# Side-chain swaps in a minibinder against the protease Prp

The binder covers a largely hydrophobic helical face of Prp, a ribosomal processing cysteine protease from a Clostridiaceae bacterium, along with a neighbouring patch of strands and loops. It is a 78-residue minibinder that meets this surface mainly through helix 1, helix 3 and a C-terminal tail.

Target: MIEVRVSKWGGVCSLVVEGHAGAAPKGRDIVCAAASALVYALDGTLRAFGAVVEGGLSPGRAVIRCGDNDRVRTAFLVAAVGFAQLQASYPQFVRASFEGLSC

Starting binder: MDERVLKAGRLLVKVILRVAENPEELDEEEEEEIIEEAVEEIDDDEEAEILRKLLRNAVRAIRKAYKNDDDDFVVLIS

In silico complex, binder last:
């Protein structure tokens, strides 16, 4: 199970992704590949804004934290919708929760 | 949820899954065409630019993992 939390608290947008899908053998798991791609998409995009990005990426756990502003929040929201779509397509392998992101 | 954000997120995952399923199928020019087609569906210029950056970073990550024979791409979130 990949567990995803996207949140906004105290002027900070956060993404935490952890766990394993187990949808296929290592190297052929499209669910893990898609989740990883979403993480890298958000991380790279926030850095392209010139934002200070905190957290770390390691096997089985990704943390991205970034100070909230209009385009940072939009990027987090688009990524959050991406994780929600992944959960809808693969509910046995992805669980996503969202806190403080109502606009 | 904002309908524009919903549309952008659906397009993001659609392209990601398309590329990840067959990373060898498209060259870089074809990938850019798919990205621009998705971005054109977003009316707001600022949201379109954000989606473009998200897609380019996602596709680059998938291609880098494939090109380097990097099984660890899946290990990050596996």
């Amino acid at each position: 199970m990949i567990e995803v939390r996207v949140s906004k608290w105290g002027g900070v947008c956060s993404l935490v992704v952890e766990g394993h899908a187990g949808a296929a053998p290592k190297g052929r798991d499209i669910v893990c590949a898609a989740a990883s791609a979403l993480v890298y998409a958000l991380d790279g995009t926030l850095r392209a804004f010139g934002a200070v990005v905190e957290g770390g990426l390691s096997p089985g756990r990704a943390v991205i934290r970034c100070g909230d502003n209009d385009r940072v929040r939009t990027a987090f929201l688009v990524a959050a919708v991406g994780f929600a779509q992944l959960q809808a397509s693969y509910p046995q392998f992805v669980r996503a929760s969202f806190e403080g992101l109502s606009c | 949820m904002d309908e524009r954000v919903l549309k952008a997120g659906r397009l993001l995952v659609k392209v990601i899954l398309r590329v990840a399923e067959n990373p060898e199928e498209l060259d870089e020019e074809e990938e850019e065409e798919i990205i621009e087609e998705a971005v054109e569906e977003i009316d707001d210029d600022e949201e379109a630019e954000i989606l473009r950056k998200l897609l380019r970073n996602a596709v680059r990550a998938i291609r880098k993992a494939y090109k380097n024979d990097d099984d660890d791409f899946v290990v990050l979130i596996s």

Binder helix 1 runs from target V78 and V81 to target L38 and I30, while helix 3 crosses target F49, T45, A41 and A37. The tail passes target Y40 and G60 and ends at target H20. All structures and binding effects here are computed predictions, not laboratory measurements.

## Step 1: A20M and V75W

Introducing A20M and V75W into the binder leaves its predicted affinity about unchanged. In helix 1, methionine keeps alanine's contact with target I30 and adds A33 and A34. In the tail, tryptophan loses valine's backbone hydrogen bond to target G60, and binder L17 and E21 slip off target I30. Gains and losses may cancel. The starting design remains the current lead.

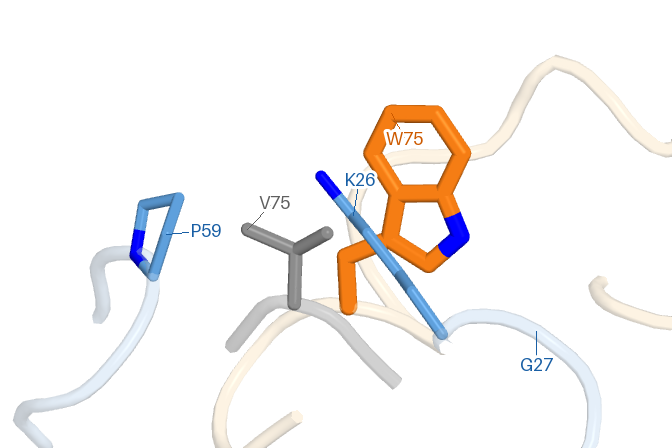
V75W near target K26, G27 and P59, with the old side chain gray, the new one orange and target residues blue. Each close-up shows one of several predicted models, with close polar atoms joined by dashes; the text follows the consensus of the predictions, so the two can differ.

## Step 2: G9Q, L54M and I77L

G9Q, L54M and I77L are predicted to make a far looser binder. No reliable bound structure emerges, so only the old contacts offer clues. Binder G9 lies close to target V78, V81 and G82, where glutamine may not fit. Binder L54 rests on target A41, T45 and V78, and binder I77 on target I2 and A35. Any of the swaps could be responsible.

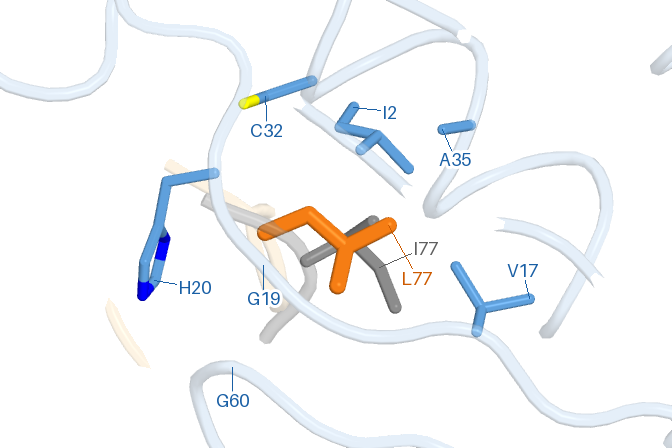
I77L among target I2, V17, C32 and A35.

## Step 3: I16F and L54I

The I16F, L54I variant is modelled to engage the target far less strongly than the current lead, and its placement is too uncertain to interpret. In the lead, binder I16 covers target A34, A37 and L38, with binder L54 farther along the same target helix. A bulky ring at 16 or branching near the backbone at 54 could spoil that fit.

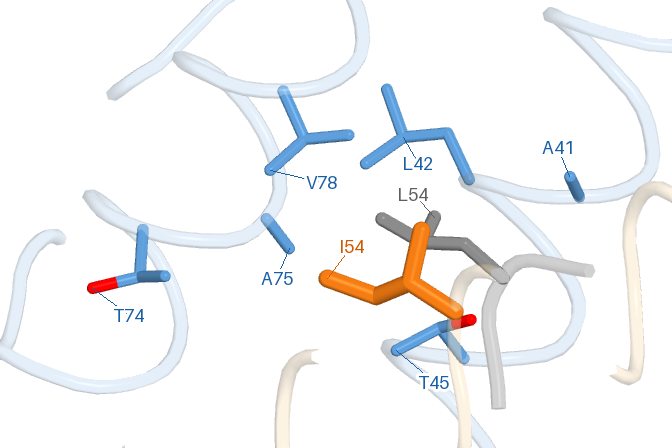
L54I beside target A41, L42, T45 and V78.

## Step 4: E21K, V75M and S78Q

For E21K, V75M and S78Q, the predicted outcome is essentially no change in affinity. Binder position 21 touches target I30 with either charge. Methionine gives up valine's backbone bond to target G60, while the terminal glutamine trades a hydrogen bond to target H20 for contact with K26 and C32. The exchange appears even, and the lead stays.

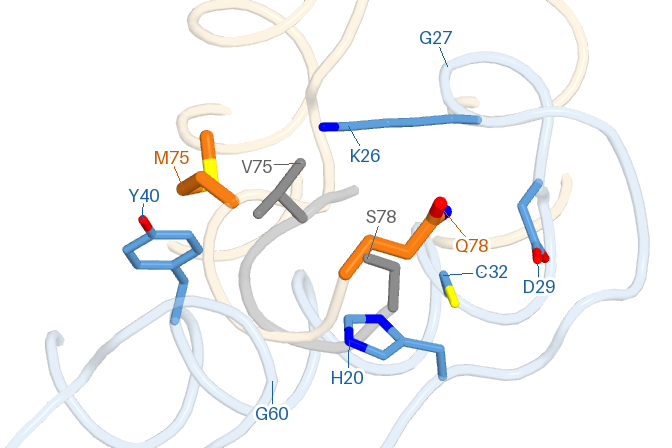
S78Q and V75M near target H20, K26, C32 and G60.

## Step 5: D72K and I77F

Set against the current lead, the D72K, I77F variant is predicted to bind tighter. Isoleucine reaches only target I2 and A35, whereas phenylalanine also meets V17, G19, S36, V39 and G60 and forms a backbone hydrogen bond with target A21. The ring plausibly fills a mostly nonpolar pocket more completely. Lysine merely grazes target Y40, but it replaces an unengaged aspartate in a very acidic stretch and may also contribute. Both swaps enter the new lead.

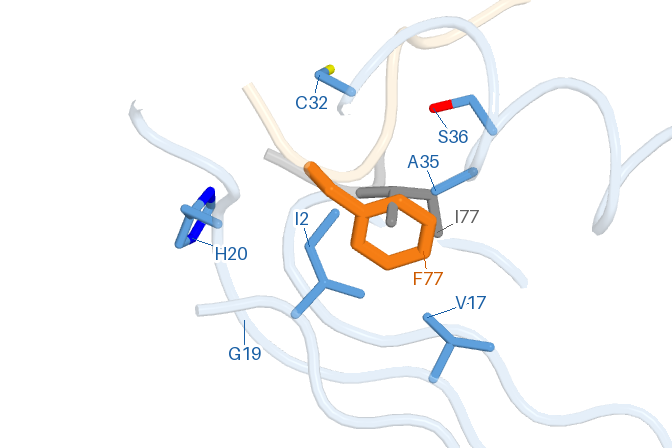
I77F among target I2, V17, G19, A35 and S36.

## Step 6: E46I and V74I

E46I and V74I are expected to leave the binder about equally potent at binding. In helix 3, glutamate only brushes target R71, and isoleucine finds no lasting partner. Either residue at tail position 74 touches target P59 and bonds through its backbone to target Y40, so the extra carbon seems to add little. Neither swap is kept.

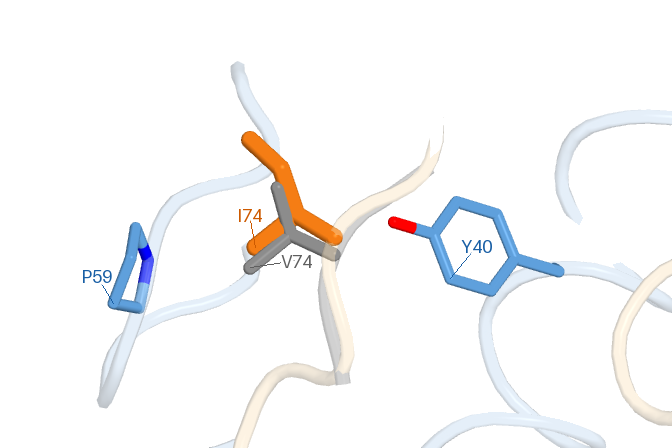
V74I beside target Y40 and P59.

## Step 7: E46V, K53R and L76N

Introducing E46V, K53R and L76N lowers predicted affinity. In the lead, binder L76 nestles among target S36, V39, Y40, L57 and S58, with backbone bonds to S36 and G60. Polar asparagine leaves this site, and binder F77 loses its bond to target A21, suggesting a dislodged tail. Arginine also drops lysine's contact with target F49, which may add to the loss. Valine at 46 makes no stable contact.

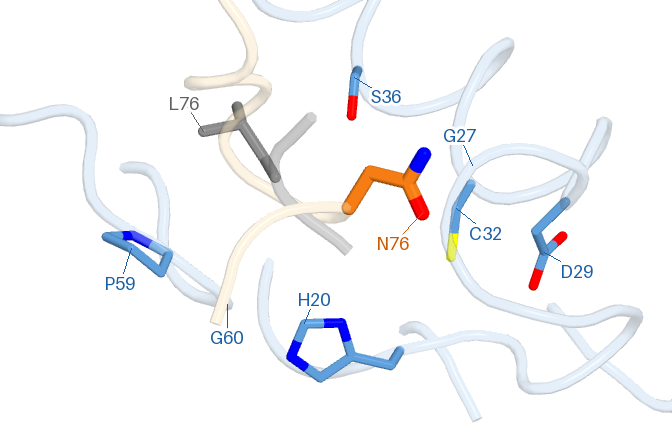
L76N with target H20, C32, S36 and G60.

## Step 8: V5Y and I50A

V5Y and I50A likely make a looser binder, according to the predictions. In helix 3, isoleucine spans target F49, T74 and A75, but alanine reaches only F49. Tyrosine in helix 1 retains target L77 and V78 and adds T74, which binder E47 and L51 now also touch. Contacts with target L38 and G44 drop away elsewhere, so the altered bulk may seat both helices less well.

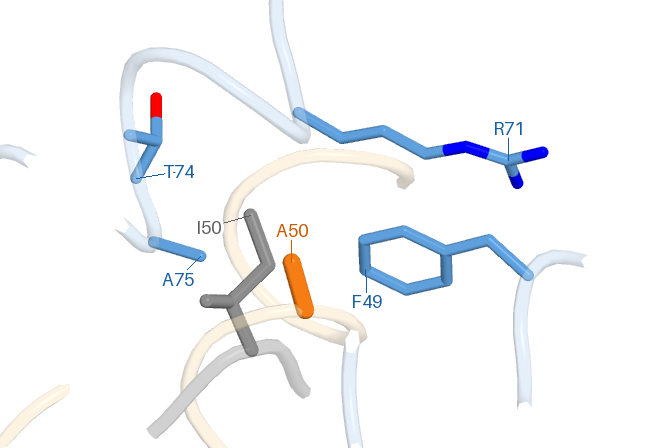
I50A beside target F49, R71, T74 and A75.

## Step 9: L17N and L76Y

The L17N, L76Y variant is computed to engage the target far less strongly than the current lead. Asparagine removes a hydrophobic contact between helix 1 and target I30. Tyrosine keeps the backbone bond to target G60 but lies against K26 and P59 instead of V39 and Y40. Leucine's site may not accommodate the ring, though the two effects cannot be separated.

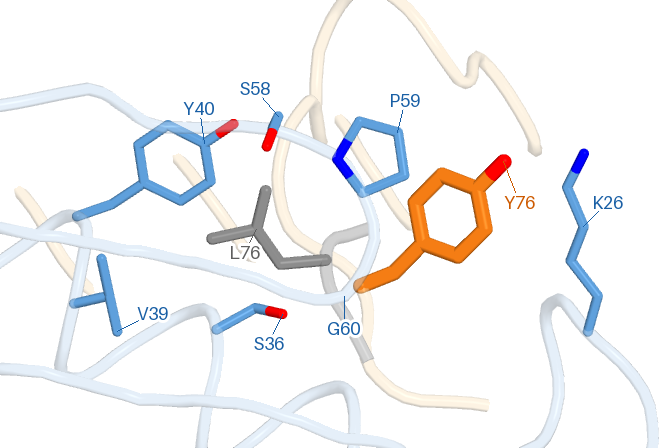
L76Y with target K26, V39, Y40, P59 and G60.

## Step 10: V5I and L12V

For V5I and L12V, the prediction is no appreciable change in affinity. Isoleucine covers target L77 and V78 just as valine does. Shortening binder residue 12 leaves it only skimming target L38, and binder V13 loses that partner too. This part of helix 1 seems to tolerate some slack. The lead is unchanged.

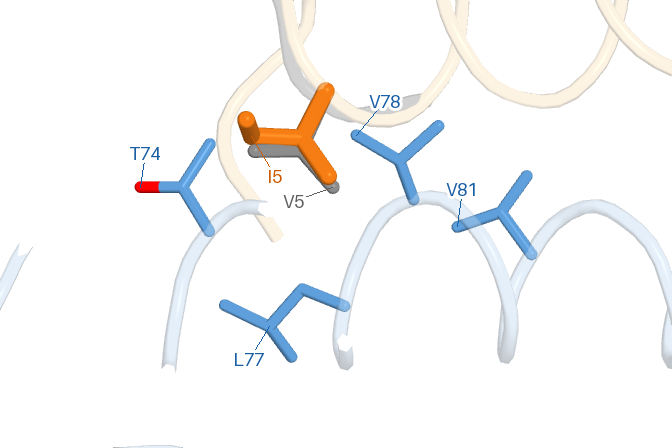
V5I near target T74, L77, V78 and V81.

## Step 11: V13A, A61F and F73W

The V13A, A61F, F73W variant and the current lead are predicted to bind about the same. Alanine at 13 keeps target G82 and Q85 but loses L38. Phenylalanine in helix 3 extends from target Y40 to S36 and A37, while tryptophan in the tail preserves the contact with Y40. The added bulk may only offset the trimming, and nothing is carried forward.

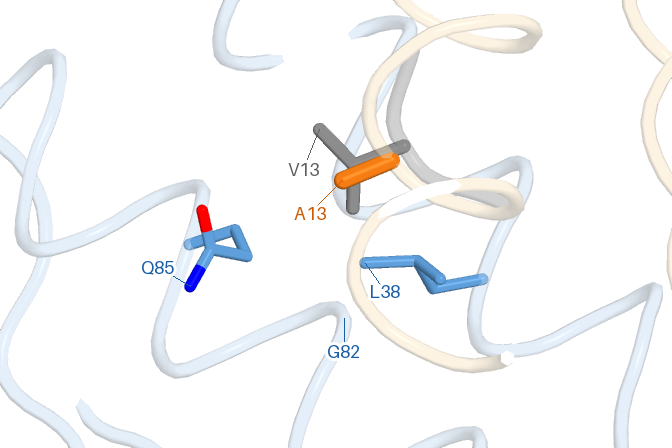
V13A beside target L38, G82 and Q85.

## Step 12: D2G and G9F

D2G and G9F are expected to render the binder far less potent at binding. Phenylalanine presses against target V78 and V81 where glycine hardly makes contact. Meanwhile, binder V5 loses target L77 and V78, and binder V13 loses target L38. The ring may prop helix 1 away from the surface, a crowding that would also fit G9Q. D2G removes a contact with target C103 and could share the blame.

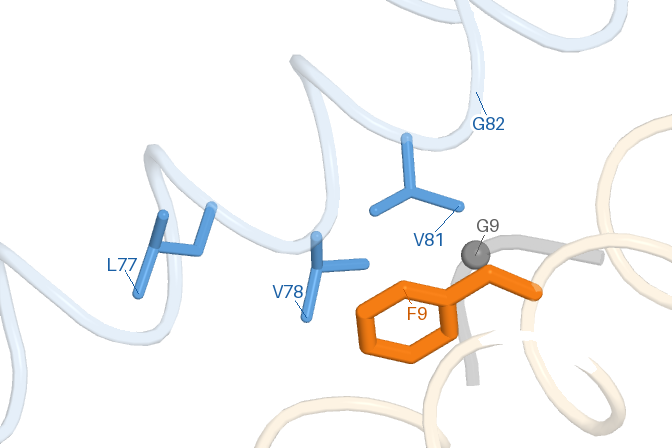
G9F facing target L77, V78, V81 and G82.

## Step 13: K53L, V75M and S78Q

Introducing K53L, V75M and S78Q leaves computed affinity about where it is. Leucine keeps target T45 and F49 and adds A48. Methionine extends from target C32 to A33, and glutamine adds target K26 and C32 while retaining the backbone bond to H20. The contacts do not explain why this broader coverage brings no gain. The lead stays.

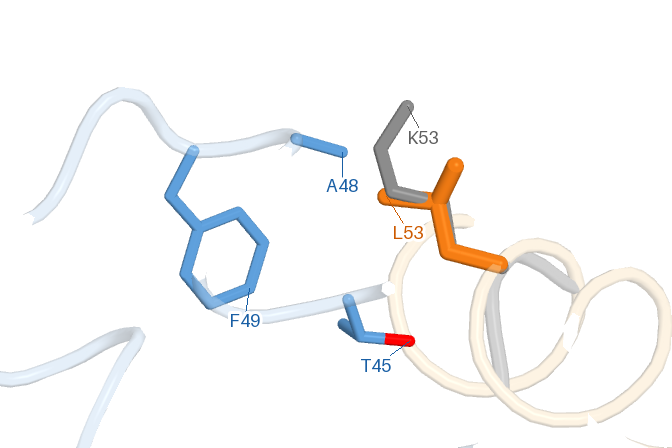
K53L beside target T45, A48 and F49.

## Step 14: A8M, F73Y and V75M

A8M, F73Y and V75M are predicted to make a tighter binder. Methionine at 8 offers target V78 a longer nonpolar chain, tyrosine stays on target Y40, and residue 75 shifts from target C32 to A33. Binder K72 gains a backbone bond to target Y40, while binder V13 loses target L38. V75M and that new bond also occur in step 13 without benefit, so the source of the gain is unclear. All three swaps join the lead.

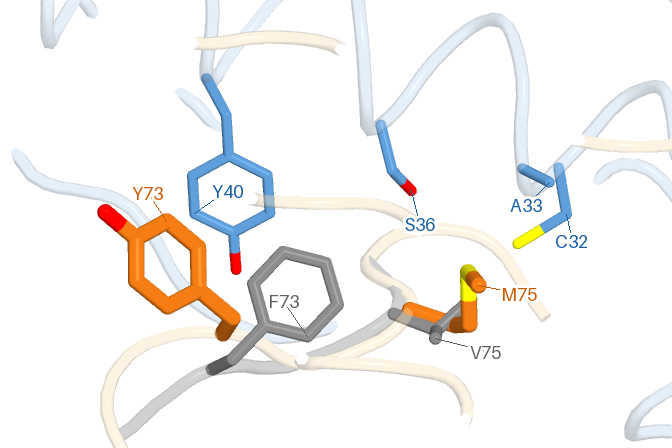
V75M and F73Y near target C32, A33, S36 and Y40.

## Step 15: M8K, R10K and N57S

The M8K, R10K, N57S variant is modelled to engage the target about as strongly as the current lead. Lysine at 8 still meets target V78, perhaps through its hydrocarbon stem, and lysine at 10 firms up contact with target Q85. Serine in helix 3 keeps target A41 but loses G44 and the hydrogen bond to T45. That bond seems either dispensable or compensated. The swaps are set aside.

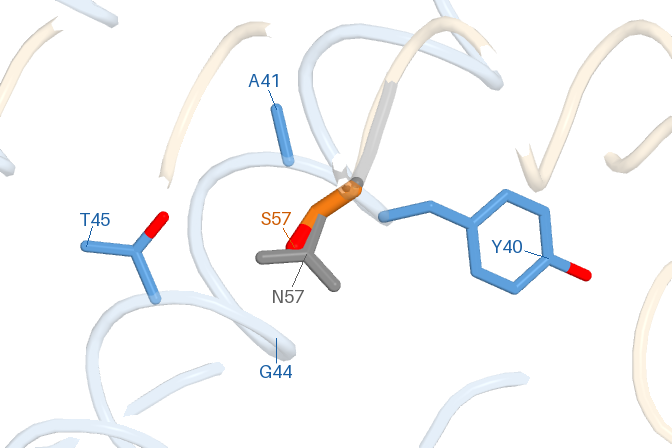
N57S beside target Y40, A41, G44 and T45.

## Step 16: V13H and K53L

For V13H and K53L, the predicted outcome is roughly unchanged affinity. Histidine keeps target Q85, exchanges G82 for L86 and hydrogen-bonds to target S89, which may only repay the cost of shedding water. Leucine matches lysine's contacts with target T45, A48 and F49, suggesting that the charge matters little there. The lead holds.

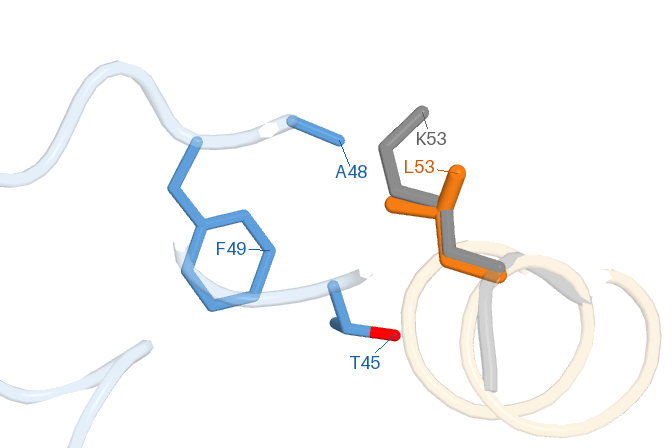
K53L with target T45, A48 and F49.

## Step 17: L12F, L76I and S78K

Compared with the current lead, the L12F, L76I, S78K variant is predicted to bind far more weakly. Phenylalanine spreads from target L38 to A41 and V78, while binder I16 loses target L38, hinting at crowding under helix 1. Isoleucine at 76 keeps its backbone bonds but loses target S58, and the terminal lysine retains the backbone bond to target H20. These modest shifts do not fully explain so large a loss.

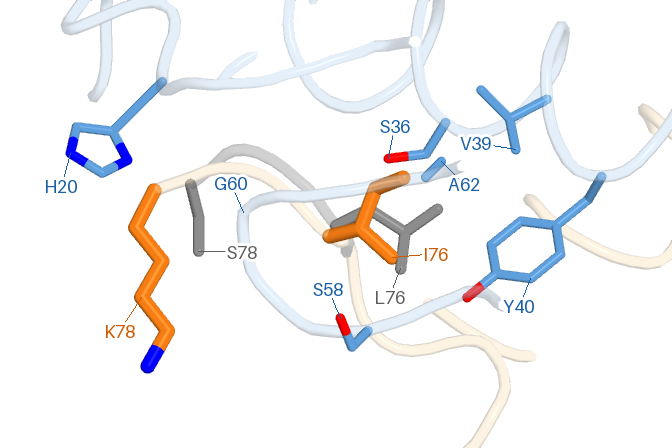
L76I and S78K with target H20, S36, V39, Y40 and S58.

## The resulting design

The best design overall comes from step 14. It carries A8M, D72K, F73Y, V75M and I77F, has a confidently modelled interface, and is predicted to bind more tightly than the start.

Final binder: MDERVLKMGRLLVKVILRVAENPEELDEEEEEEIIEEAVEEIDDDEEAEILRKLLRNAVRAIRKAYKNDDDKYVMLFS

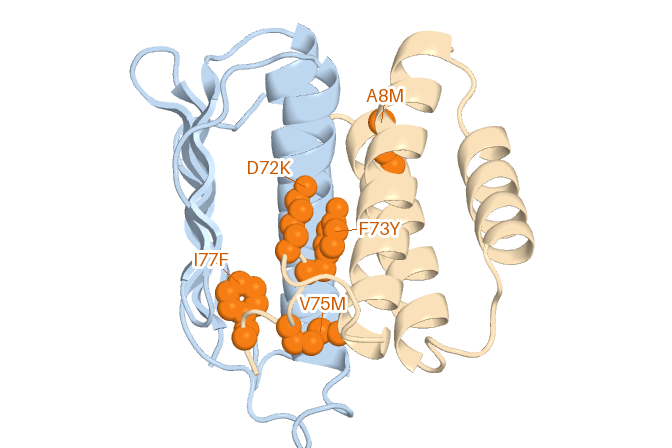
The final complex, with the target pale blue, the binder pale orange and side chains that differ from the start as orange spheres.

## What this target wants from a binder

Every step combines swaps, so preferences at single positions are inferences. The predictions favor a tail anchored by binder F77 in the pocket lined by target I2, V17, A35 and V39, and by binder L76 against target S36, V39 and Y40. Backbone hydrogen bonds hold this tail in place. The favored design also has lysine at 72, an aromatic ring at 73 against target Y40, and methionine at 75 against target A33.

On the binder's helices, the predictions favor medium-sized aliphatic side chains: I16 over target A34, A37 and L38, L17 at target I30, I50 at target F49 and T74, and L54 between target A41, T45 and V78. Glycine suits binder position 9, and a long side chain fits at 8. Positions 13, 53 and 57 appear more forgiving.

The changes to avoid are those that accompany predicted losses: added bulk at binder positions 9, 12 or 16, a polar residue at 17, tyrosine at 5 paired with alanine at 50, and replacement of L54 or L76, even by isoleucine. Extra contact alone often brings no predicted gain, so the better prospect is to fill an available pocket while leaving the helices and tail seated.